# Nanobody mutations against a Schaalia DUF4406 protein

The target is a DUF4406 domain-containing protein from Schaalia, possibly a single domain of it. Its site combines a charged helix, a largely hydrophobic patch of strands, a loop and a second helix.

Target sequence: MTKKVYISGPMTGRPDKNIDEFNKAEDLLLKAGYWVLNPTSNGLADTAPWEDHMRADLRMLSVADALAFLPDWEKSRGARLEIEVAHALNIPTRPVSDYVMGTSA

Starting nanobody (VHH): EVQLVESGGGVVQPGRSLRLSCAASGFLLSDYKIHWVRQAPGKGLEWIGWIDKKGTTSYNPSLKSLVTISRDDSTNTLYLQMNSLRAEDTAIYYCARNIFSPFEGLDDYWGKGTLVTVSS

Co-folded model of the target and the binder:
Amino acid sequence: MTKKVYISGPMTGRPDKNIDEFNKAEDLLLKAGYWVLNPTSNGLADTAPWEDHMRADLRMLSVADALAFLPDWEKSRGARLEIEVAHALNIPTRPVSDYVMGTSA
Amino acid sequence: EVQLVESGGGVVQPGRSLRLSCAASGFLLSDYKIHWVRQAPGKGLEWIGWIDKKGTTSYNPSLKSLVTISRDDSTNTLYLQMNSLRAEDTAIYYCARNIFSPFEGLDDYWGKGTLVTVSS
């Protein structure tokens, strides 16, 4: 079974919602053979309330095998909450580079 | 009801081209990021690429230059153009509107797939 990796990182309050960083991470993880759960594709309008985005994103996290975090996740309320949830659910959390570093150093 | 139906598969000779279609109903393709994915016999799922709401595309690097994704909003149909087909391109091809994996059995809107066989 292909491992499912959820991408966590700053999105709200960043220019362009940091979409390029999420898409770069998605691309790297897909190349490394993971299946990817990317919250930038949660189907909600950019203007939807933070709580609606968080509900959708937590649903994706709840079925993930692992969490990969982007730089500056500590500055994001959503990312900090997601990582707390991952820890509580015993879902491994590591930087995106750890998922792909072992293949290219 | 949300539905995706792939078509255009069949037997083709190596080196040839083939265009697959994905007809959507119950939603507009232009409102979602849509993926093409394939599964070769006895293998896991392989991501081909996606097209987002703005029409921006991204591709699996191993398939880049061999595949092109496009969308016709007037017919609500997605296309996968495949060129220079090889035996390893033999697979069932799916289009999918998902932010969830098919492993959850949730809001995973996948088609039933269309089989492409590349054979002499």

Initially, binder K33 forms a salt bridge with target E26, while the binder's framework rests against target L30, K31 and W35. All structures and binding outcomes here come from computation rather than measurement. Each trial mutates the parent sequence, meaning the best design so far.

## CDR2 and CDR3 across the site

Trial 1 makes W50K/P102F, in CDR2 and CDR3, where neither original residue steadily touches the target. On assessment, the variant is predicted to outperform the parent sequence, and both mutations carry forward. K50 forms salt bridges with target E26 and D27 and lies against L30, while binder W110 leaves target W35. Charge complementarity may help, but although F102 makes no lasting contact, the effects cannot be separated here.

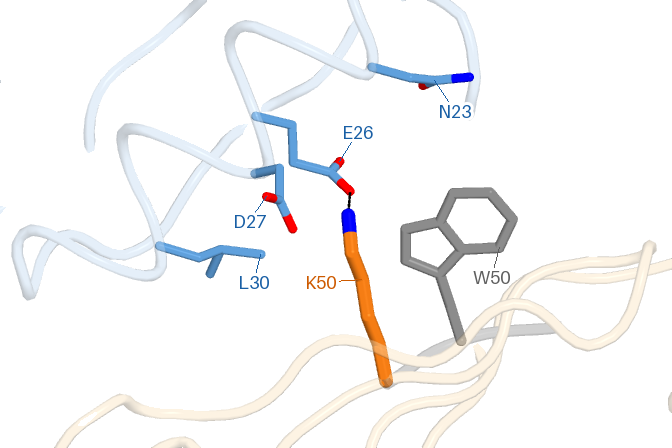
W50K beside target N23, E26, D27 and L30, with the old side chain gray, the new one orange and target residues blue. Throughout, dashed lines are the polar contacts of just the one model drawn; the discussion ignores those that don't recur across predictions.

Trial 2 makes I99W, at a CDR3 residue resting on target W35. The predicted effect is a looser hold, so I99 stays. W99 still meets W35, and binder K33 gains a hydrogen bond to target S41. The contacts don't explain the loss, though the indole may be too bulky.

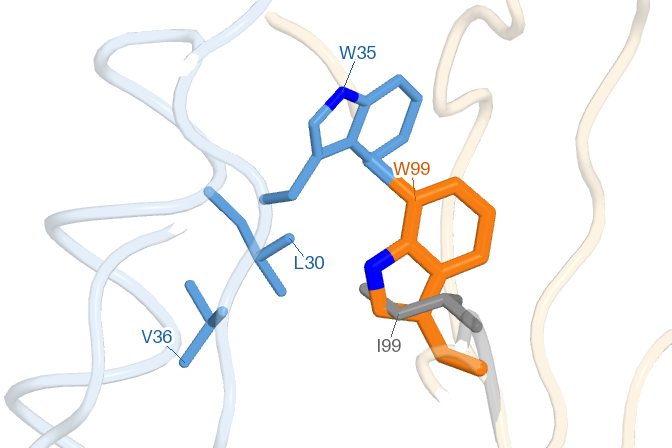
I99W with target L30, W35 and V36.

## The charged helix

Trial 3, K33E/Y59E, changes the CDR1 lysine paired with target E26 and a CDR2 tyrosine that grazes target K31. According to the model, binding decreases, and the pair is dropped. E33 puts negative charge beside E26, and binder K50 loses its salt bridge to target D27. Repulsion is a likely contributor, though Y59E, still only brushing K31, may share responsibility.

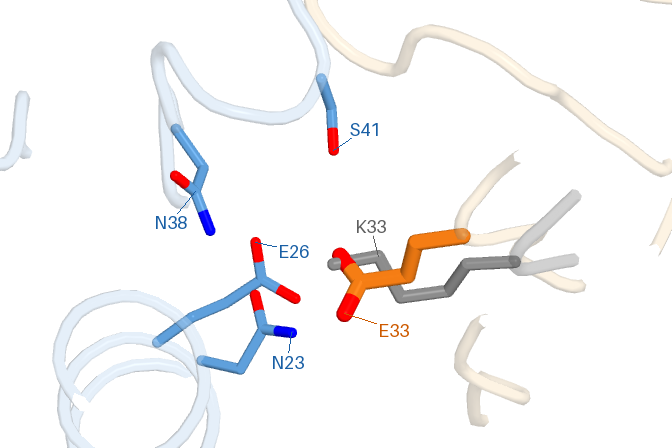
K33E with target N23, E26, N38 and S41.

Trial 4 is S58N/Y59T in CDR2, where S58 hydrogen-bonds to target D27 and Y59 skims target K31. Once these are introduced, the computed interaction weakens, so neither is kept. N58 makes only glancing contact with D27 and K31, and T59 has no steady partner. Losing the serine's hydrogen bond may outweigh the one binder K33 gains to target S41.

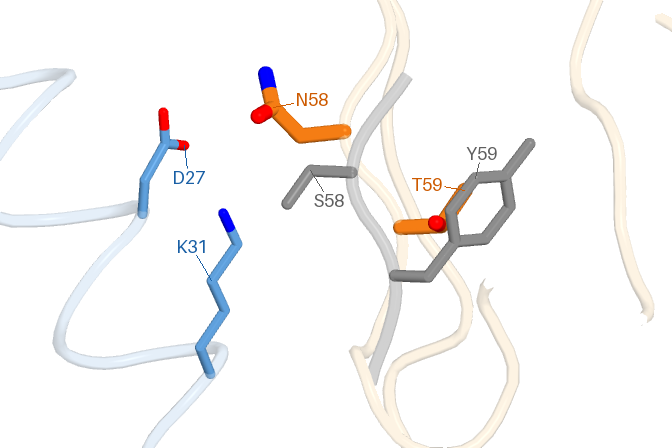
S58N/Y59T with target D27 and K31.

Trial 5, S58D/L106F, replaces the same hydrogen-bonding serine and a CDR3 leucine with no regular contact. With both present, the hold is expected to loosen, and the parent sequence stands. D58 forms a salt bridge with target K31 but sits near acidic D27, while F106 reaches target R59. The new contacts probably fail to repay swapping a hydrogen bond for repulsion.

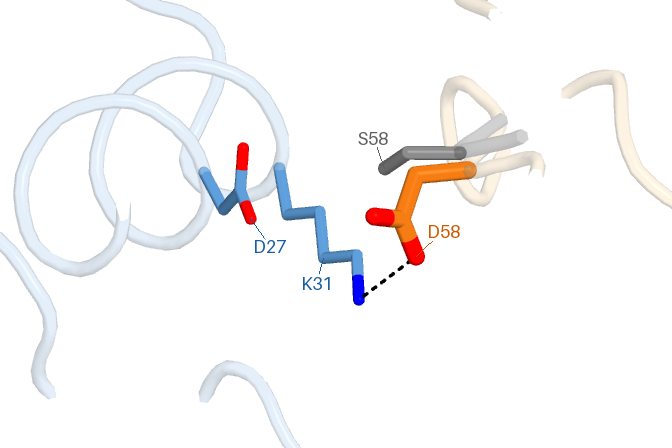
S58D with target D27 and K31.

## CDR3 along the strand

Trial 6 makes F100N, removing a ring that lies on target L37. Following this mutation, predicted binding is about as strong as before, and F100 stays. N100 contacts target L37 and M60 and hydrogen-bonds to the backbone of N38 and S41, while binder K50 leaves target L30. Polar bonds may compensate for the lost hydrophobic surface.

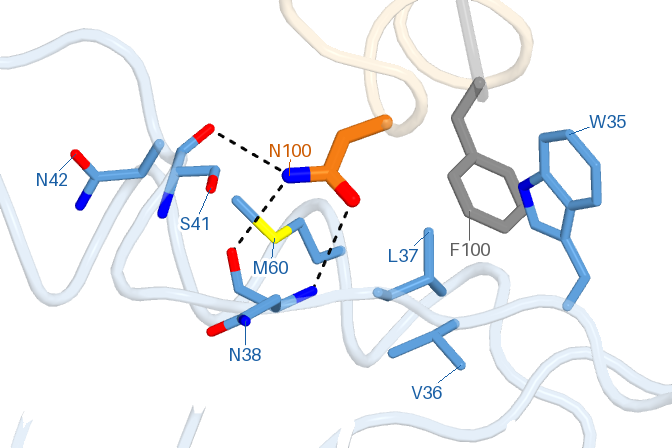
F100N with target W35, V36, L37, N38, S41, N42 and M60.

Trial 7 assesses F100H at the same contact with target L37. The variant is predicted to perform like the parent sequence and is not adopted. H100 leans on target M60 instead, binder I99 gains a backbone hydrogen bond to target W35, and binder K50 again leaves target L30. These exchanges apparently balance.

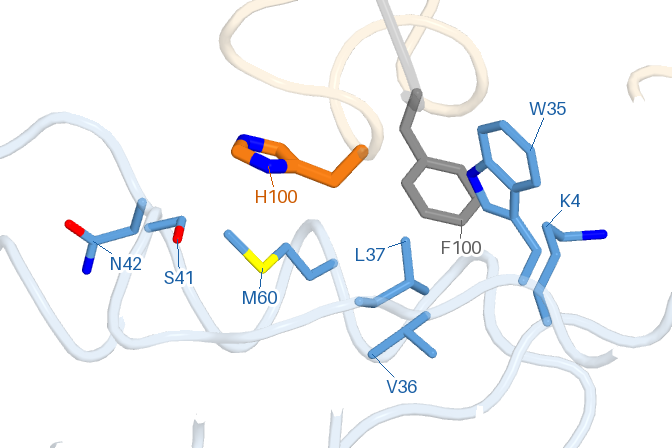
F100H with target K4, W35, V36, L37, S41, N42 and M60.

Trial 8 makes I99L, reshaping the side chain against target W35. The computed effect is a tighter hold, and L99 joins the parent sequence. It keeps the packing and adds a backbone hydrogen bond to W35, although binder W47 loses contact with that tryptophan. Moving the branch point away from the main chain plausibly lets the loop fit better.

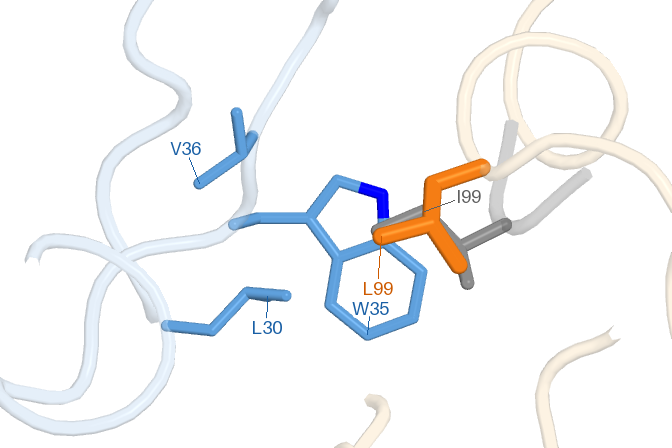
I99L with target L30, W35 and V36.

## Between the acidic patch and target W35

Trial 9 is K50W/F103Q. Binder K50 pairs with target E26 and D27, while F103 lies against target K4 and W35. The model leaves binding essentially unaffected, so the parent sequence stays. W50 touches and hydrogen-bonds to D27, Q103 has no stable contact, and binder F100 leaves target V63. New contacts from binder W47 and S58 to target K31, and from L99 to target L30, may offset the lost salt bridges.

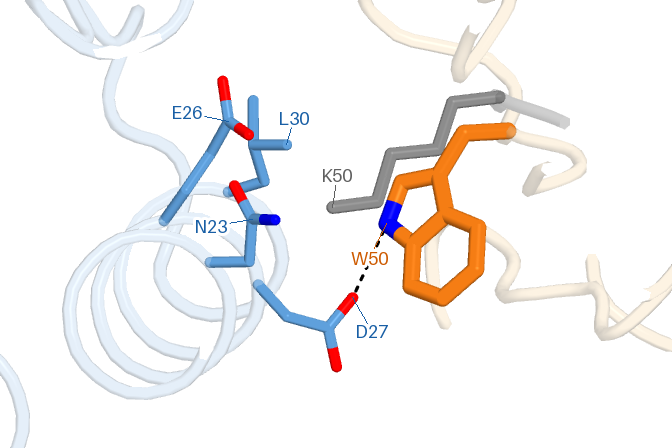
K50W with target N23, E26, D27 and L30.

Trial 10, L99V/F103S, shrinks two CDR3 residues that both touch target W35. Once they are introduced, the predicted interaction weakens greatly, and both are discarded. The binder shifts: V99 loses steady contact, S103 merely grazes target M60, and F100 comes away from target R59, M60 and V63. Together, the smaller side chains may no longer seat the loop.

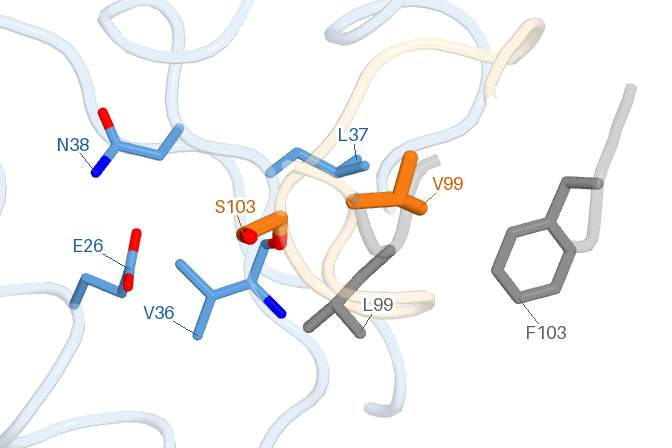
L99V/F103S with target E26, V36, L37 and N38, the old binder overlaid on the new pose.

Trial 11 is K33N/L99M. Binder K33 bonds to target N23 and E26, and L99 engages target W35. With this pair present, the hold is predicted to loosen, so it is dropped. M99 preserves the leucine's contacts and adds target L30, whereas N33 only brushes target N23, E26 and S41. That suggests the missing lysine matters, without isolating it.

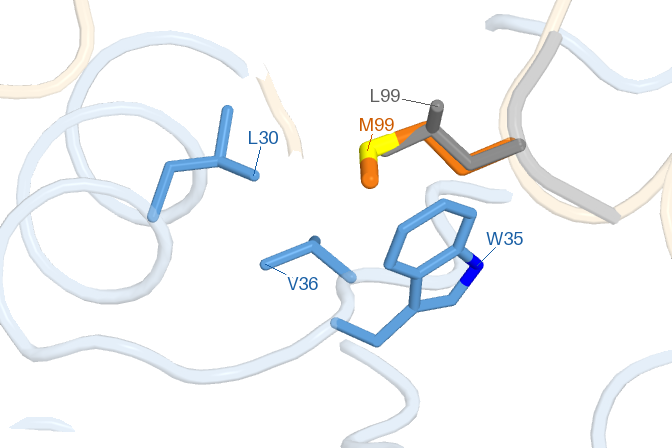
L99M with target L30, W35 and V36.

Trial 12 makes F103Q alone, replacing the ring on target K4 and W35. Afterward, modelled binding is about as strong as before, and the parent sequence is unchanged. Q103 finds no steady partner, so the ring seems dispensable. Read alongside trial 9, this also suggests that lysine and tryptophan serve similarly at binder position 50.

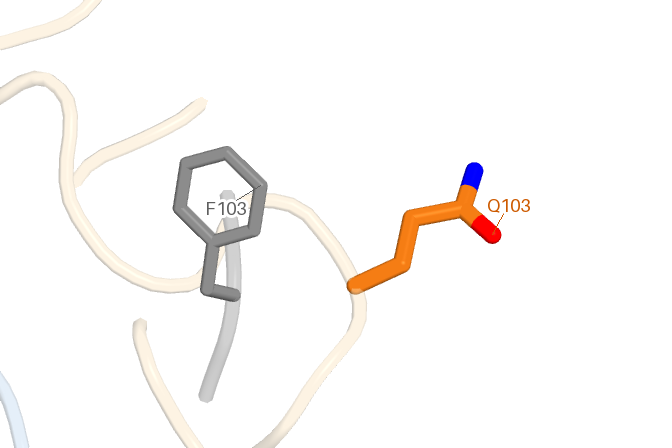
F103Q, the old binder overlaid on the new pose, with no target residue near enough to draw.

Trial 13 assesses F102I/F103Q. In the parent sequence, both rings touch target W35, and F103 also meets K4. The variant is predicted to outperform it, and both mutations carry forward. I102 only skims W35, while Q103 now settles against K4 and W35. Since F103Q alone is neutral, F102I makes the difference in this background, perhaps by giving its neighbor room.

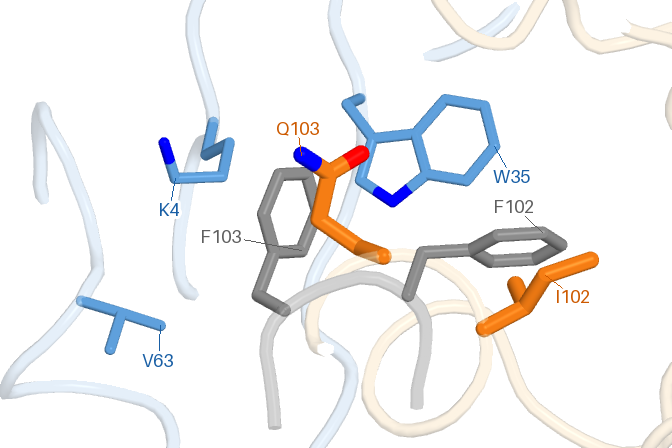
F102I/F103Q with target K4, W35 and V63.

## The hydrophobic patch and the flanking helices

Trial 14 is L99Y/F100Y. Binder L99 sits on target W35, and F100 spans target L37, R59, M60 and V63. The predicted effect is a far looser hold, and neither is kept. The binder repositions, Y99 has no steady contact, and Y100 retains only R59 and M60. Binder V37 and L45 give way to H35 and A96 on target W35. As in trial 2, a large ring may fit poorly at position 99, though F100Y could contribute.

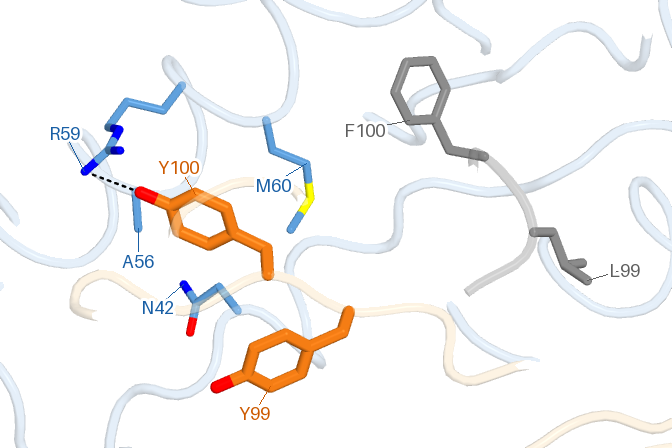
L99Y/F100Y with target N42, A56, R59 and M60, the old binder overlaid on the new pose.

Trial 15, H35K/F100L, changes that same phenylalanine and a CDR1 histidine lightly touching target E26 and L30. According to the model, binding decreases sharply, so the parent sequence stands. The binder cannot be placed reliably, leaving no contacts to explain the loss or assign it to either mutation.

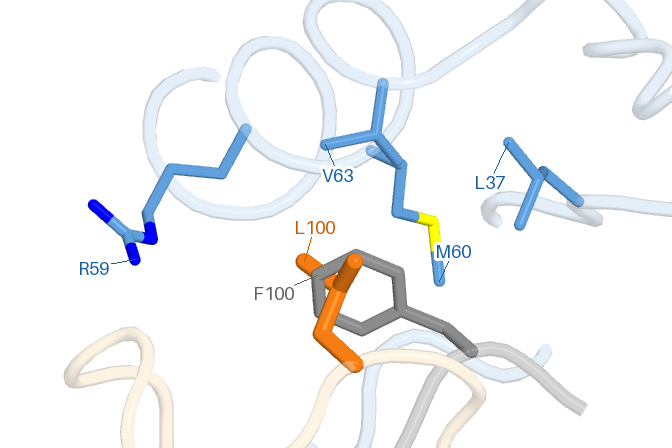
F100L with target L37, R59, M60 and V63.

Trial 16 is K50N/R97L. Binder K50 forms salt bridges with target E26 and D27, while R97 in CDR3 has no regular partner. Once these are introduced, the computed interaction strengthens, and both are kept. N50 hydrogen-bonds to D27, and L97 grazes target S41. Binder K33 adds a salt bridge to D27 and moves its hydrogen bond to the backbone of target N23, while W47 reaches target K31. One lysine may serve this acidic patch better than two, though R97L could also matter.

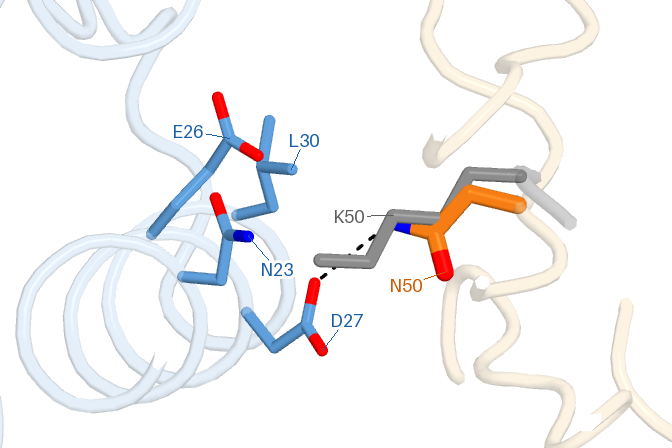
K50N with target N23, E26, D27 and L30.

Trial 17, F100Y/Q103W, enlarges the residue covering target L37, R59, M60 and V63 and the one against target K4 and W35. With both present, the hold is expected to loosen greatly, and they are dropped. Y100 keeps only L37 and M60, and W103 only K4. Binder E104 and Y109 lose contacts with target V63 and G43, respectively, although W110 regains target W35. Extra bulk may be displacing CDR3.

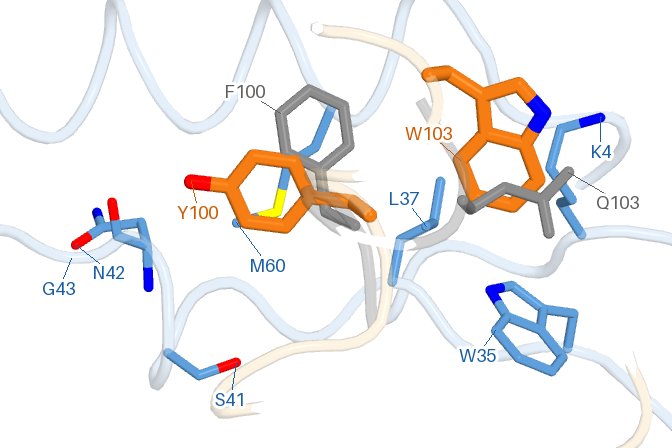
F100Y/Q103W with target K4, W35, L37, S41, N42, G43 and M60.

## The whole interface

The best design comes from trial 16. It carries W50N/R97L/I99L/P102I/F103Q and is predicted to bind far better than the start.

Final sequence: EVQLVESGGGVVQPGRSLRLSCAASGFLLSDYKIHWVRQAPGKGLEWIGNIDKKGTTSYNPSLKSLVTISRDDSTNTLYLQMNSLRAEDTAIYYCALNLFSIQEGLDDYWGKGTLVTVSS

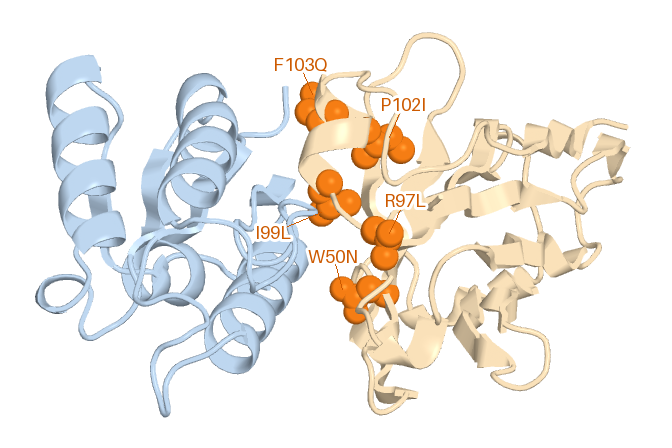
The final complex, target pale blue and binder pale orange, with side chains that differ from the start as orange spheres.

At the charged helix, the predictions favor a lysine at binder position 33 facing target E26 and D27, with small neutral hydrogen-bond donors, N50 and S58, addressing D27. Variants with an acid at 33 or 58 fare worse.

Around target W35, they favor binder L99, supported by framework V37 and L45, and I102 paired with Q103. Binder W47 covers target L30 and, with P61, K31. F100 spans the patch from target L37 to V63, although asparagine and histidine do comparably in an earlier parent sequence.

The predictions argue against large aromatics at binder position 99, shrinking 99 and 103 together, or enlarging 100 and 103 together. Both variants containing Y100, and H35K/F100L, also fare far worse, though those results belong to pairs of mutations. Across CDR3, fit appears to count for more than added hydrophobic bulk.